Mutating a nanobody against a DUF4864 protein

The target is a DUF4864 domain-containing protein from Alphaproteobacteria, or possibly one domain of it. The site spans a helical surface rich in hydrophobic side chains and neighboring strands that carry several charges.

Target sequence: MPSPRSLFLLFVLVFGQALPAAAQDNAPKADKSGIVKVIQGQLAAFQADRAADAFSYASPGIQAMFGTPDRFMEMVRGGYMPVYRPREVQFLDLVVEGGRLAQRVLLVGPDGLPVVAWYFMEKQADGAWRIDGVELRGSEDRTT

Starting nanobody: EVQLVESGGGLVQAGGSLRLSCVASGIGASLKNMAWYRQPPGNERDWVATIVKRFTYYADSVKGRFTVSRDNAKNTLYLQMNSLEPEDTATYYCWDYFRKIWGQGTLVTVSS

Co-folded model of the target and the binder:
């Protein structure tokens, strides 16, 4: 039985010269407006408590990780309150970190404290964008 | 360059217990969105458990028998496996969902 892990290891170790791919446009021509629309759609779905809709914006990997919209919503309510109920939303730059495309978003949750959410985006085979993870980082990244 | 290394696998009798560990190392290593997967002999890799913040989720086949936990001070993810069955025989992998990296795997063999 062929293993995706074997292909991944070969991909990682392929010729050691894989660095040329890192020089490619990790975020060139990325459709920021399309990415923003997806993130806005999920934020709106959270505001409306529409778990299935919010879940539909997540990548297949995120969907598999949680299994159901209700588990996903529980995690967001319990661990990502600025995403669940933002008082302020400001879209920042679109960047690449560790080879992954991320839209940074300033969020202010109900406690009034700003955080920067890093929305890691995954482009689907049909060209649609999905949210492949969100990491909340403080407005001070150890520099304030 | 975060690396994941699993350990704790081995041969155990049915009904027994094992505790697997997955240690993360490297610059910026932290365990946030993590999962355990397993690959039974001759089969595809199957999801076992997920931990995100304080939330945990389990495959139906292991629910009530396995517990995933994390020690952030040690950058270590654990899988406590109780009431092991022969069907639990597999190579167990930890998965860092954010970084998209696998550990090397640790073999668990459950004998009847």
């Amino acid at each position: 039985m062929p293993s995706p892990r074997s292909l991944f290891l070969l991909f990682v170790l392929v010729f050691g010269q894989a660095l040329p791919a890192a020089a490619q446009d990790n975020a060139p021509k990325a459709d920021k407006s399309g990415i923003v629309k997806v993130i806005q759609g999920q934020l709106a779905a959270f505001q409306a408590d529409r778990a299935a809709d919010a879940f539909s914006y997540a990548s297949p990997g995120i969907q598999a990780m949680f299994g159901t919209p209700d588990r996903f919503m529980e995690m967001v309510r319990g661990g990502y309150m600025p995403v669940y109920r933002p008082r302020e939303v400001q879209f920042l730059d679109l960047v690449v970190e560790g080879g992954r495309l991320a839209q940074r978003v300033l969020l202010v949750g109900p406690d009034g404290l700003p955080v920067v959410a890093w929305y890691f985006m995954e482009k689907q085979a049909d060209g649609a964008w999905r949210i492949d993870g969100v990491e909340l980082r403080g407005s001070e990244d150890r520099t304030t | 360059e975060v690396q994941l290394v699993e350990s704790g696998g081995g041969l155990v009798q049915a009904g027994g217990s094992l505790r697997l560990s997955c240690v993360a190392s490297g610059i910026g290593a932290s365990l946030k969105n993590m999962a355990w997967y397993r690959q039974p002999p001759g089969n595809e890799r199957d999801w076992v458990a997920t931990i995100v913040k304080r939330f945990t989720y389990y495959a139906d086949s292991v629910k009530g028998r396995f517990t995933v936990s994390r020690d952030n001070a040690k950058n270590t993810l654990y899988l406590q496996m109780n009431s092991l069955e022969p069907e639990d025989t597999a190579t167990y992998y930890c998965w860092d969902y954010f970084r998209k990296i696998w550990g090397q795997g640790t073999l668990v063999t459950v004998s009847s």

Numbering runs sequentially along each chain, not by an antibody scheme. The structures and effects on binding are a prediction model's guesses, presumably sensible but never measured.

1. What does Y57->F do, given that this CDR2 tyrosine rests against target F66 and R71 and hydrogen-bonds to the R71 backbone? Predicted affinity is about the same, so the starting design stays. Phenylalanine loses the bond but touches target F66, R71, E74 and M75, and that packing may compensate.

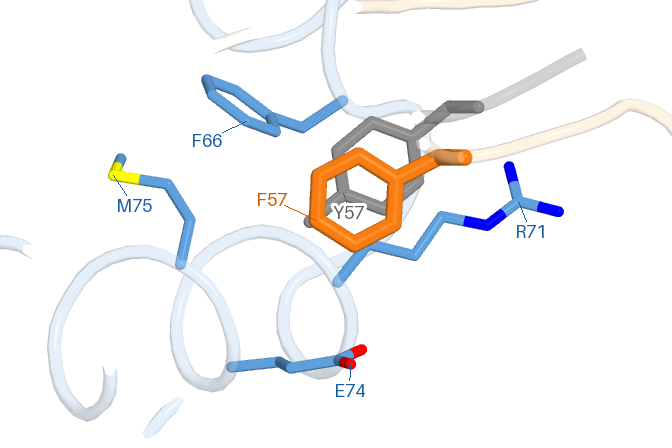
Y57->F beside target F66, R71, E74 and M75, with the old side chain gray, the new one orange and target residues blue. Throughout, dashed lines are the polar contacts of just the one model drawn; the discussion ignores those that don't recur across predictions.

2. How does Y57->F + Y97->G + F98->K fare, when in CDR3 Y97 lies against target I62 and M65, and F98 touches target F120 and bonds through its backbone to target R100? The predicted effect is negative, and no reliable pose emerges. Since Y57->F alone is neutral, losing the CDR3 rings is the likelier cause, though the mutations could interact.

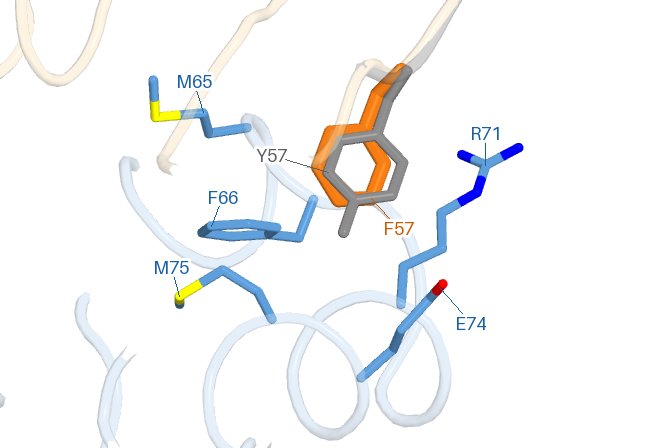
Y57->F near target M65, F66, R71, E74 and M75, with the variant overlaid on the earlier pose.

3. What about Y57->N, which puts a small amide where the ring meets target F66 and R71? Predicted affinity is lower. The binder cannot be placed with confidence, so no contacts explain the result.

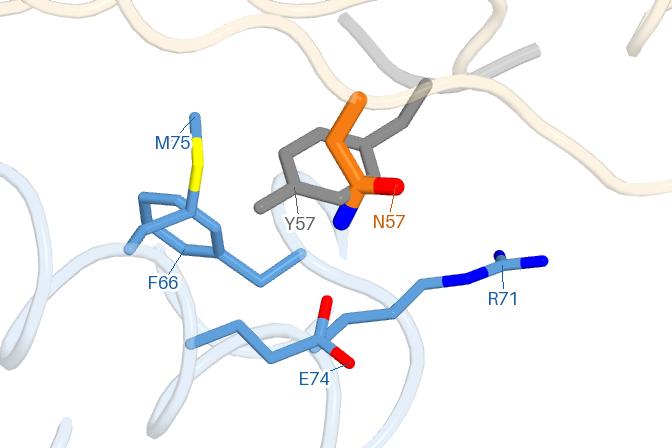
Y57->N with target F66, R71, E74 and M75.

4. What follows from Y97->H, which changes the ring lying on target I62 and M65? Predicted affinity is much higher, making this the best design so far. Histidine keeps those contacts, adds target G61, and hydrogen-bonds to both the backbone and side chain of target D132. A compact ring with polar nitrogens seems to suit this border between hydrophobic and charged surfaces. Elsewhere, binder A35 reaches target M65, and binder Y57 gains packing and a hydrogen bond with target E74.

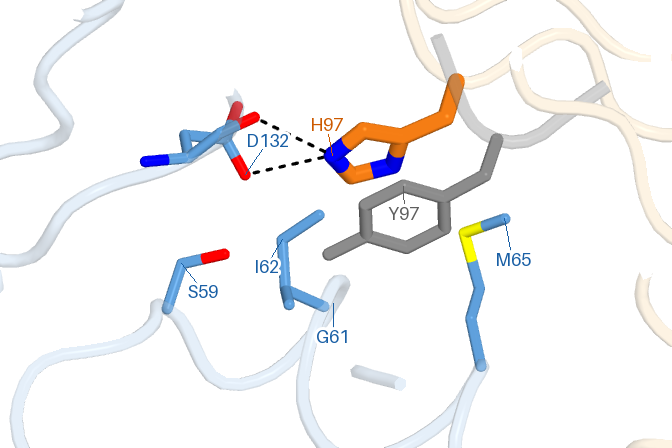
Y97->H among target G61, I62, M65 and D132.

5. With H97 carried forward, what comes of T50->D + R99->H + I101->F, where binder T50 touches target M65 and bonds to its backbone, while the other two make no lasting contact? The predicted effect is strongly negative, with no dependable pose. Burying a carboxylate beside methionine could be costly, but that mutation is not tested alone.

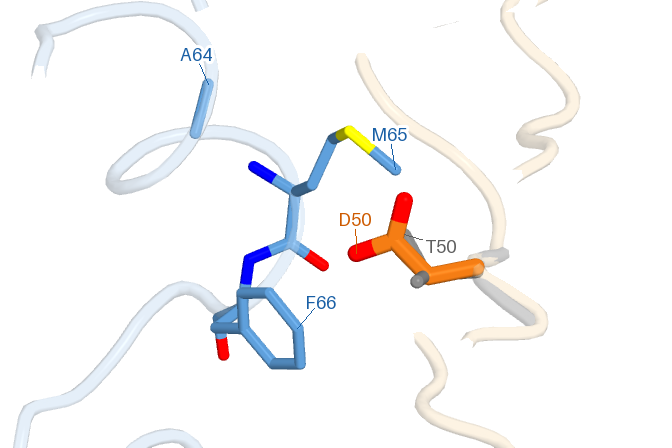
T50->D near target A64, M65 and F66, with the variant superimposed on the earlier pose.

6. Binder K32 forms a salt bridge with target E135, binder K53 lies on target G79 and Y80, and binder Y58 bonds through its backbone to target R71, so what might K32->R + K53->D + Y58->M do? Predicted affinity is far lower. M58 keeps the backbone bond, and R32 keeps the bridge but approaches the positive target R137. D53 has no stable contact, and binder Y57 loses target E74. Repulsion and lost packing may both contribute.

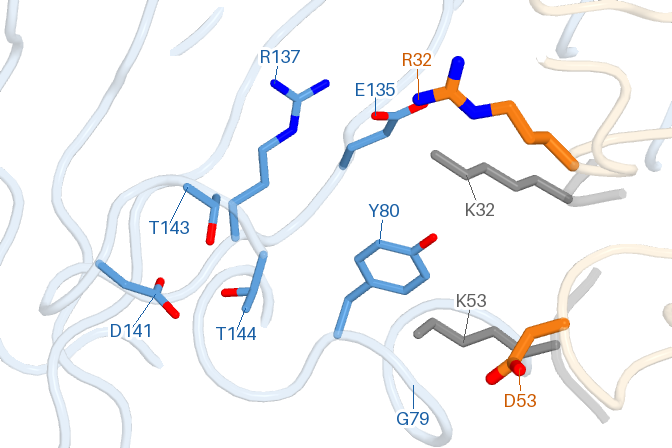
K32->R + K53->D with target G79, Y80, E135 and R137.

7. What does Y57->F do in the H97 background, where the tyrosine touches target F66, R71, E74 and M75 and hydrogen-bonds to E74 and the R71 backbone? Here the predicted effect is large and negative. The packing survives, but both bonds vanish. The E74 bond, absent from the starting design, may explain why the same mutation costs so much more than in trial 1.

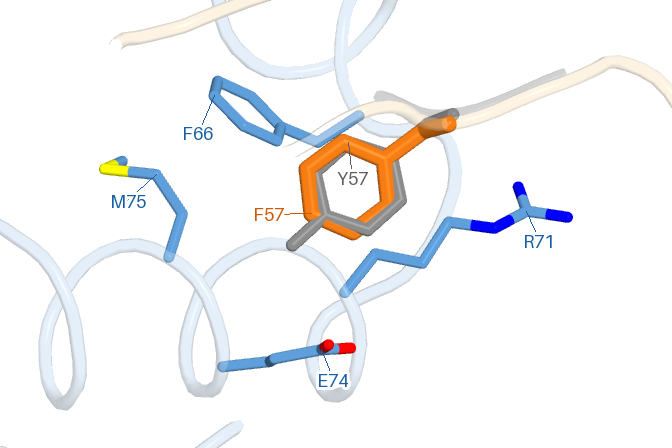
Y57->F against target F66, R71, E74 and M75.

8. What happens with N33->F + R54->Q + F98->W, when N33 only grazes target M65 and Y80, R54 bonds to the backbone of target G78, and F98 contacts target R100, F120 and E135? Predicted affinity is higher, and all three mutations enter the best design so far. F33 settles on target I62, M65 and F66, while Q54 merely brushes G78. W98 keeps the phenylalanine's contacts and adds target G133 and V134. Binder W47 and W95 gain packing as binder A35, V52 and Y57 lose some. Broader aromatic coverage plausibly helps, though no single mutation can take the credit.

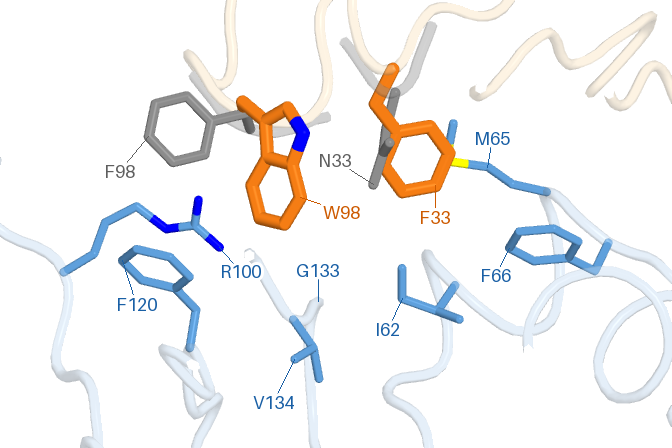
F98->W + N33->F with target I62, M65, F66, R100, F120, G133 and V134.

9. Does Q54->V matter, when the glutamine only skims target G78? Predicted affinity comes out lower, so Q54 stays. Valine makes no persistent contact, and its neighbors shift: binder F55, for example, trades target E74 for G79, and binder W47 leaves target A64. A side chain branching so near the backbone may reshape CDR2.

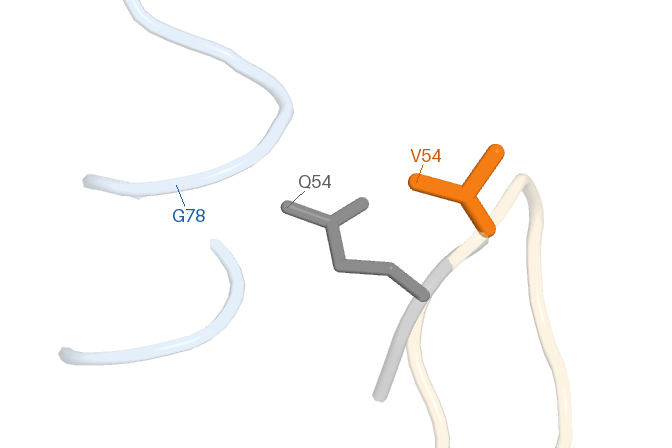
Q54->V beside target G78.

10. And K53->R, which exchanges one positive side chain for another against target G79 and Y80? The predicted effect is strongly negative. Arginine retains both contacts and adds a bond to the G79 backbone, but binder F55 and Y57 lose interactions with target E74, and binder Y58 loses its bond to target R71. The bulkier tip may gain its bond by displacing the rest of the loop.

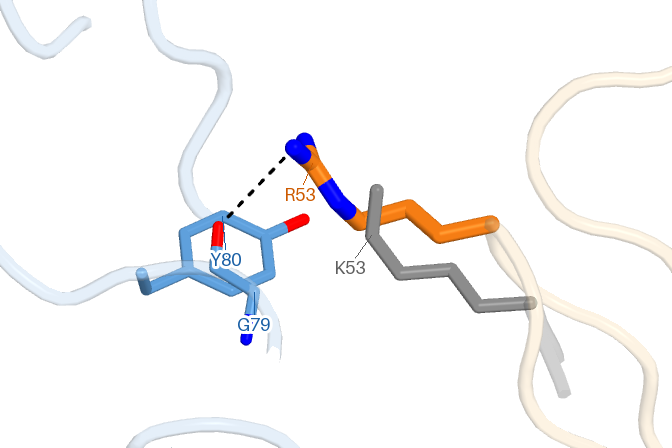
K53->R next to target G79 and Y80.

11. Where does M34->L + H97->N + W98->D lead, given that M34 scarcely reaches target M65, H97 holds target I62, M65 and D132, and W98 covers the strands around target F120? It leads to much lower predicted affinity. The binder adopts a different pose, with L34 making no regular contact, N97 bonding to target E88, and D98 close to that same negative charge. Removing both rings probably unseats CDR3.

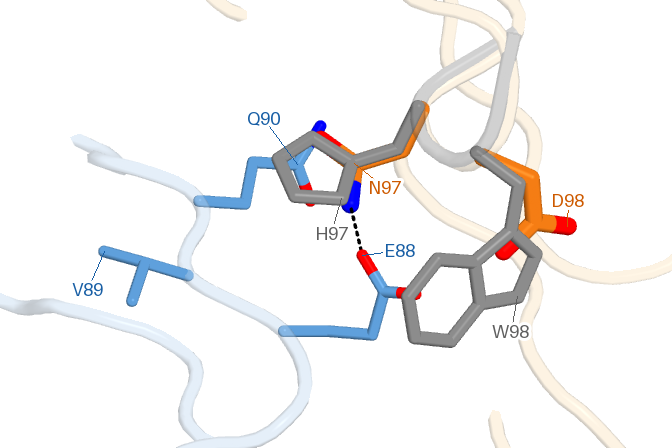
W98->D + H97->N near target E88, V89 and Q90, with the old binder overlaid on the new pose.

12. How does W98->Y compare, when the tryptophan spans target F120, G133, V134 and E135 and its backbone bonds to target R100? Predicted affinity is essentially unchanged, and W98 stays. Tyrosine gives up F120 and G133 but hydrogen-bonds to target Y80 and the V134 backbone, while binder H97 gains a backbone bond to target R100. Polar contacts appear to offset the smaller ring.

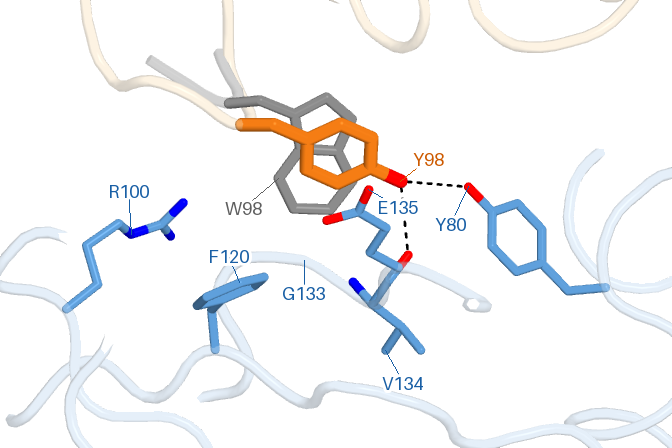
W98->Y among target Y80, R100, F120, G133, V134 and E135.

13. What results from Y57->G, which removes a side chain that touches target F66, R71 and M75 and bonds to target E74 and the R71 backbone? The predicted effect is positive, and this becomes the best design so far. Glycine hardly meets R71, but the binder's framework W47 now leans on target F66 and R71 and bonds to the backbone of target M65. Binder K63 also no longer sits near the like charge of R71, though binder F55 loses target G78. Having no side chain may permit a repacking that phenylalanine and asparagine do not.

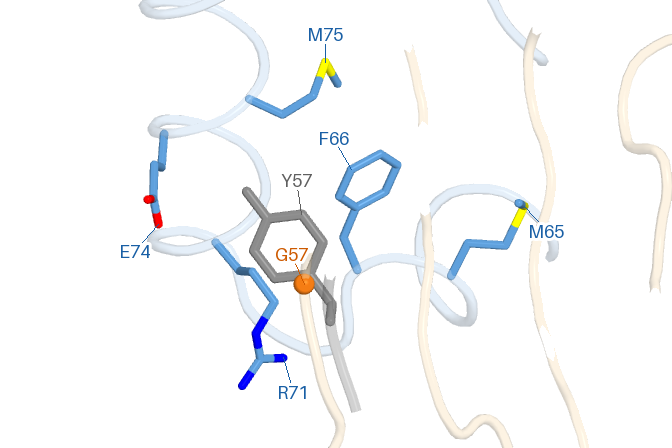
Y57->G with target M65, F66, R71, E74 and M75.

14. What does F55->Y bring by adding a hydroxyl to a ring that contacts target F66, R71, E74 and M75? The predicted effect is roughly neutral, so F55 remains. Tyrosine keeps all but R71 and forms no new hydrogen bond, suggesting that the ring does the work.

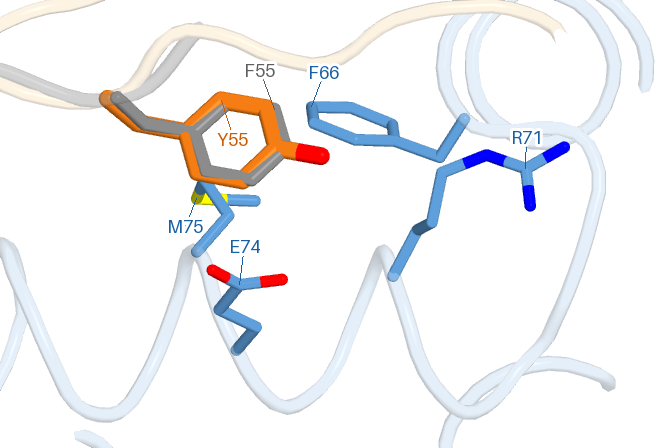
F55->Y beside target F66, R71, E74 and M75.

15. What of G57->I + H97->F + K100->N, where G57 grazes target R71, H97 touches target I62 and M65 and bonds to the backbone of target D132, and binder K100 pairs with D132 near target R100? Predicted affinity is far lower, and the pose is uncertain. Losing the polar links to D132 or crowding binder W47 could be responsible, but the trial cannot separate them.

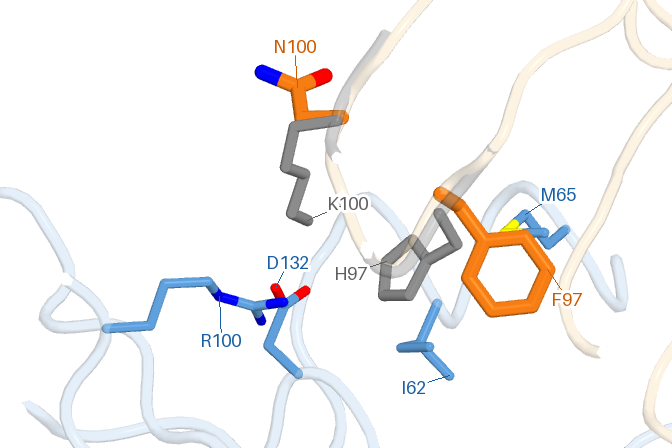
H97->F + K100->N near target I62, M65, R100 and D132, with the variant placed on the earlier pose.

The best design overall comes from trial 13 and carries N33->F + R54->Q + Y57->G + Y97->H + F98->W. Its predicted affinity is much higher than the starting design's, and its interface is modelled with confidence.

Final sequence: EVQLVESGGGLVQAGGSLRLSCVASGIGASLKFMAWYRQPPGNERDWVATIVKQFTGYADSVKGRFTVSRDNAKNTLYLQMNSLEPEDTATYYCWDHWRKIWGQGTLVTVSS

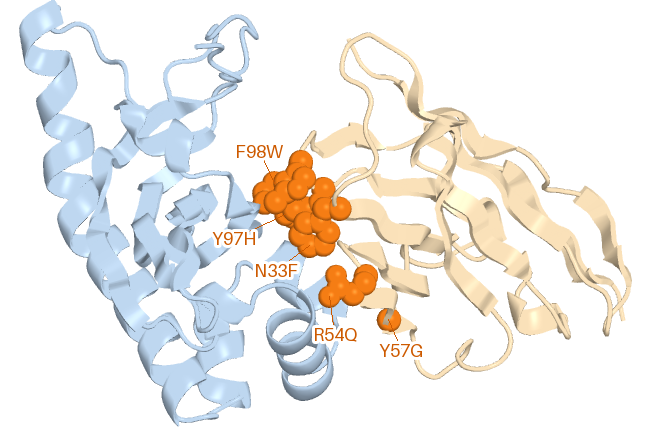
The final complex, with the target pale blue, the binder pale orange and side chains that differ from the start as orange spheres.

What, then, does this target want? The predictions favor covering its hydrophobic I62, M65, F66 and M75 with binder rings at 33, 47, 55 and 95, supported by the smaller T50 and V52. They favor histidine at binder 97, linking that patch to target D132, and tryptophan or tyrosine at 98 over the strands. Phenylalanine and tyrosine serve about equally at 55, while lysine is preferred at 53 and glutamine over valine at 54. Binder K32, D60 and K100 form modelled salt bridges with target E135, R71 and D132 respectively, though none is tested alone.

Binder position 57 depends on its surroundings: tyrosine is favored over phenylalanine once it bonds to target E74, yet glycine does better when binder W47 can take over the packing. The predictions disfavor asparagine at 57 and arginine at 53, as well as combinations that strip the rings from 97 and 98, put aspartate at 50 or 53, or remove the polar partners of target D132.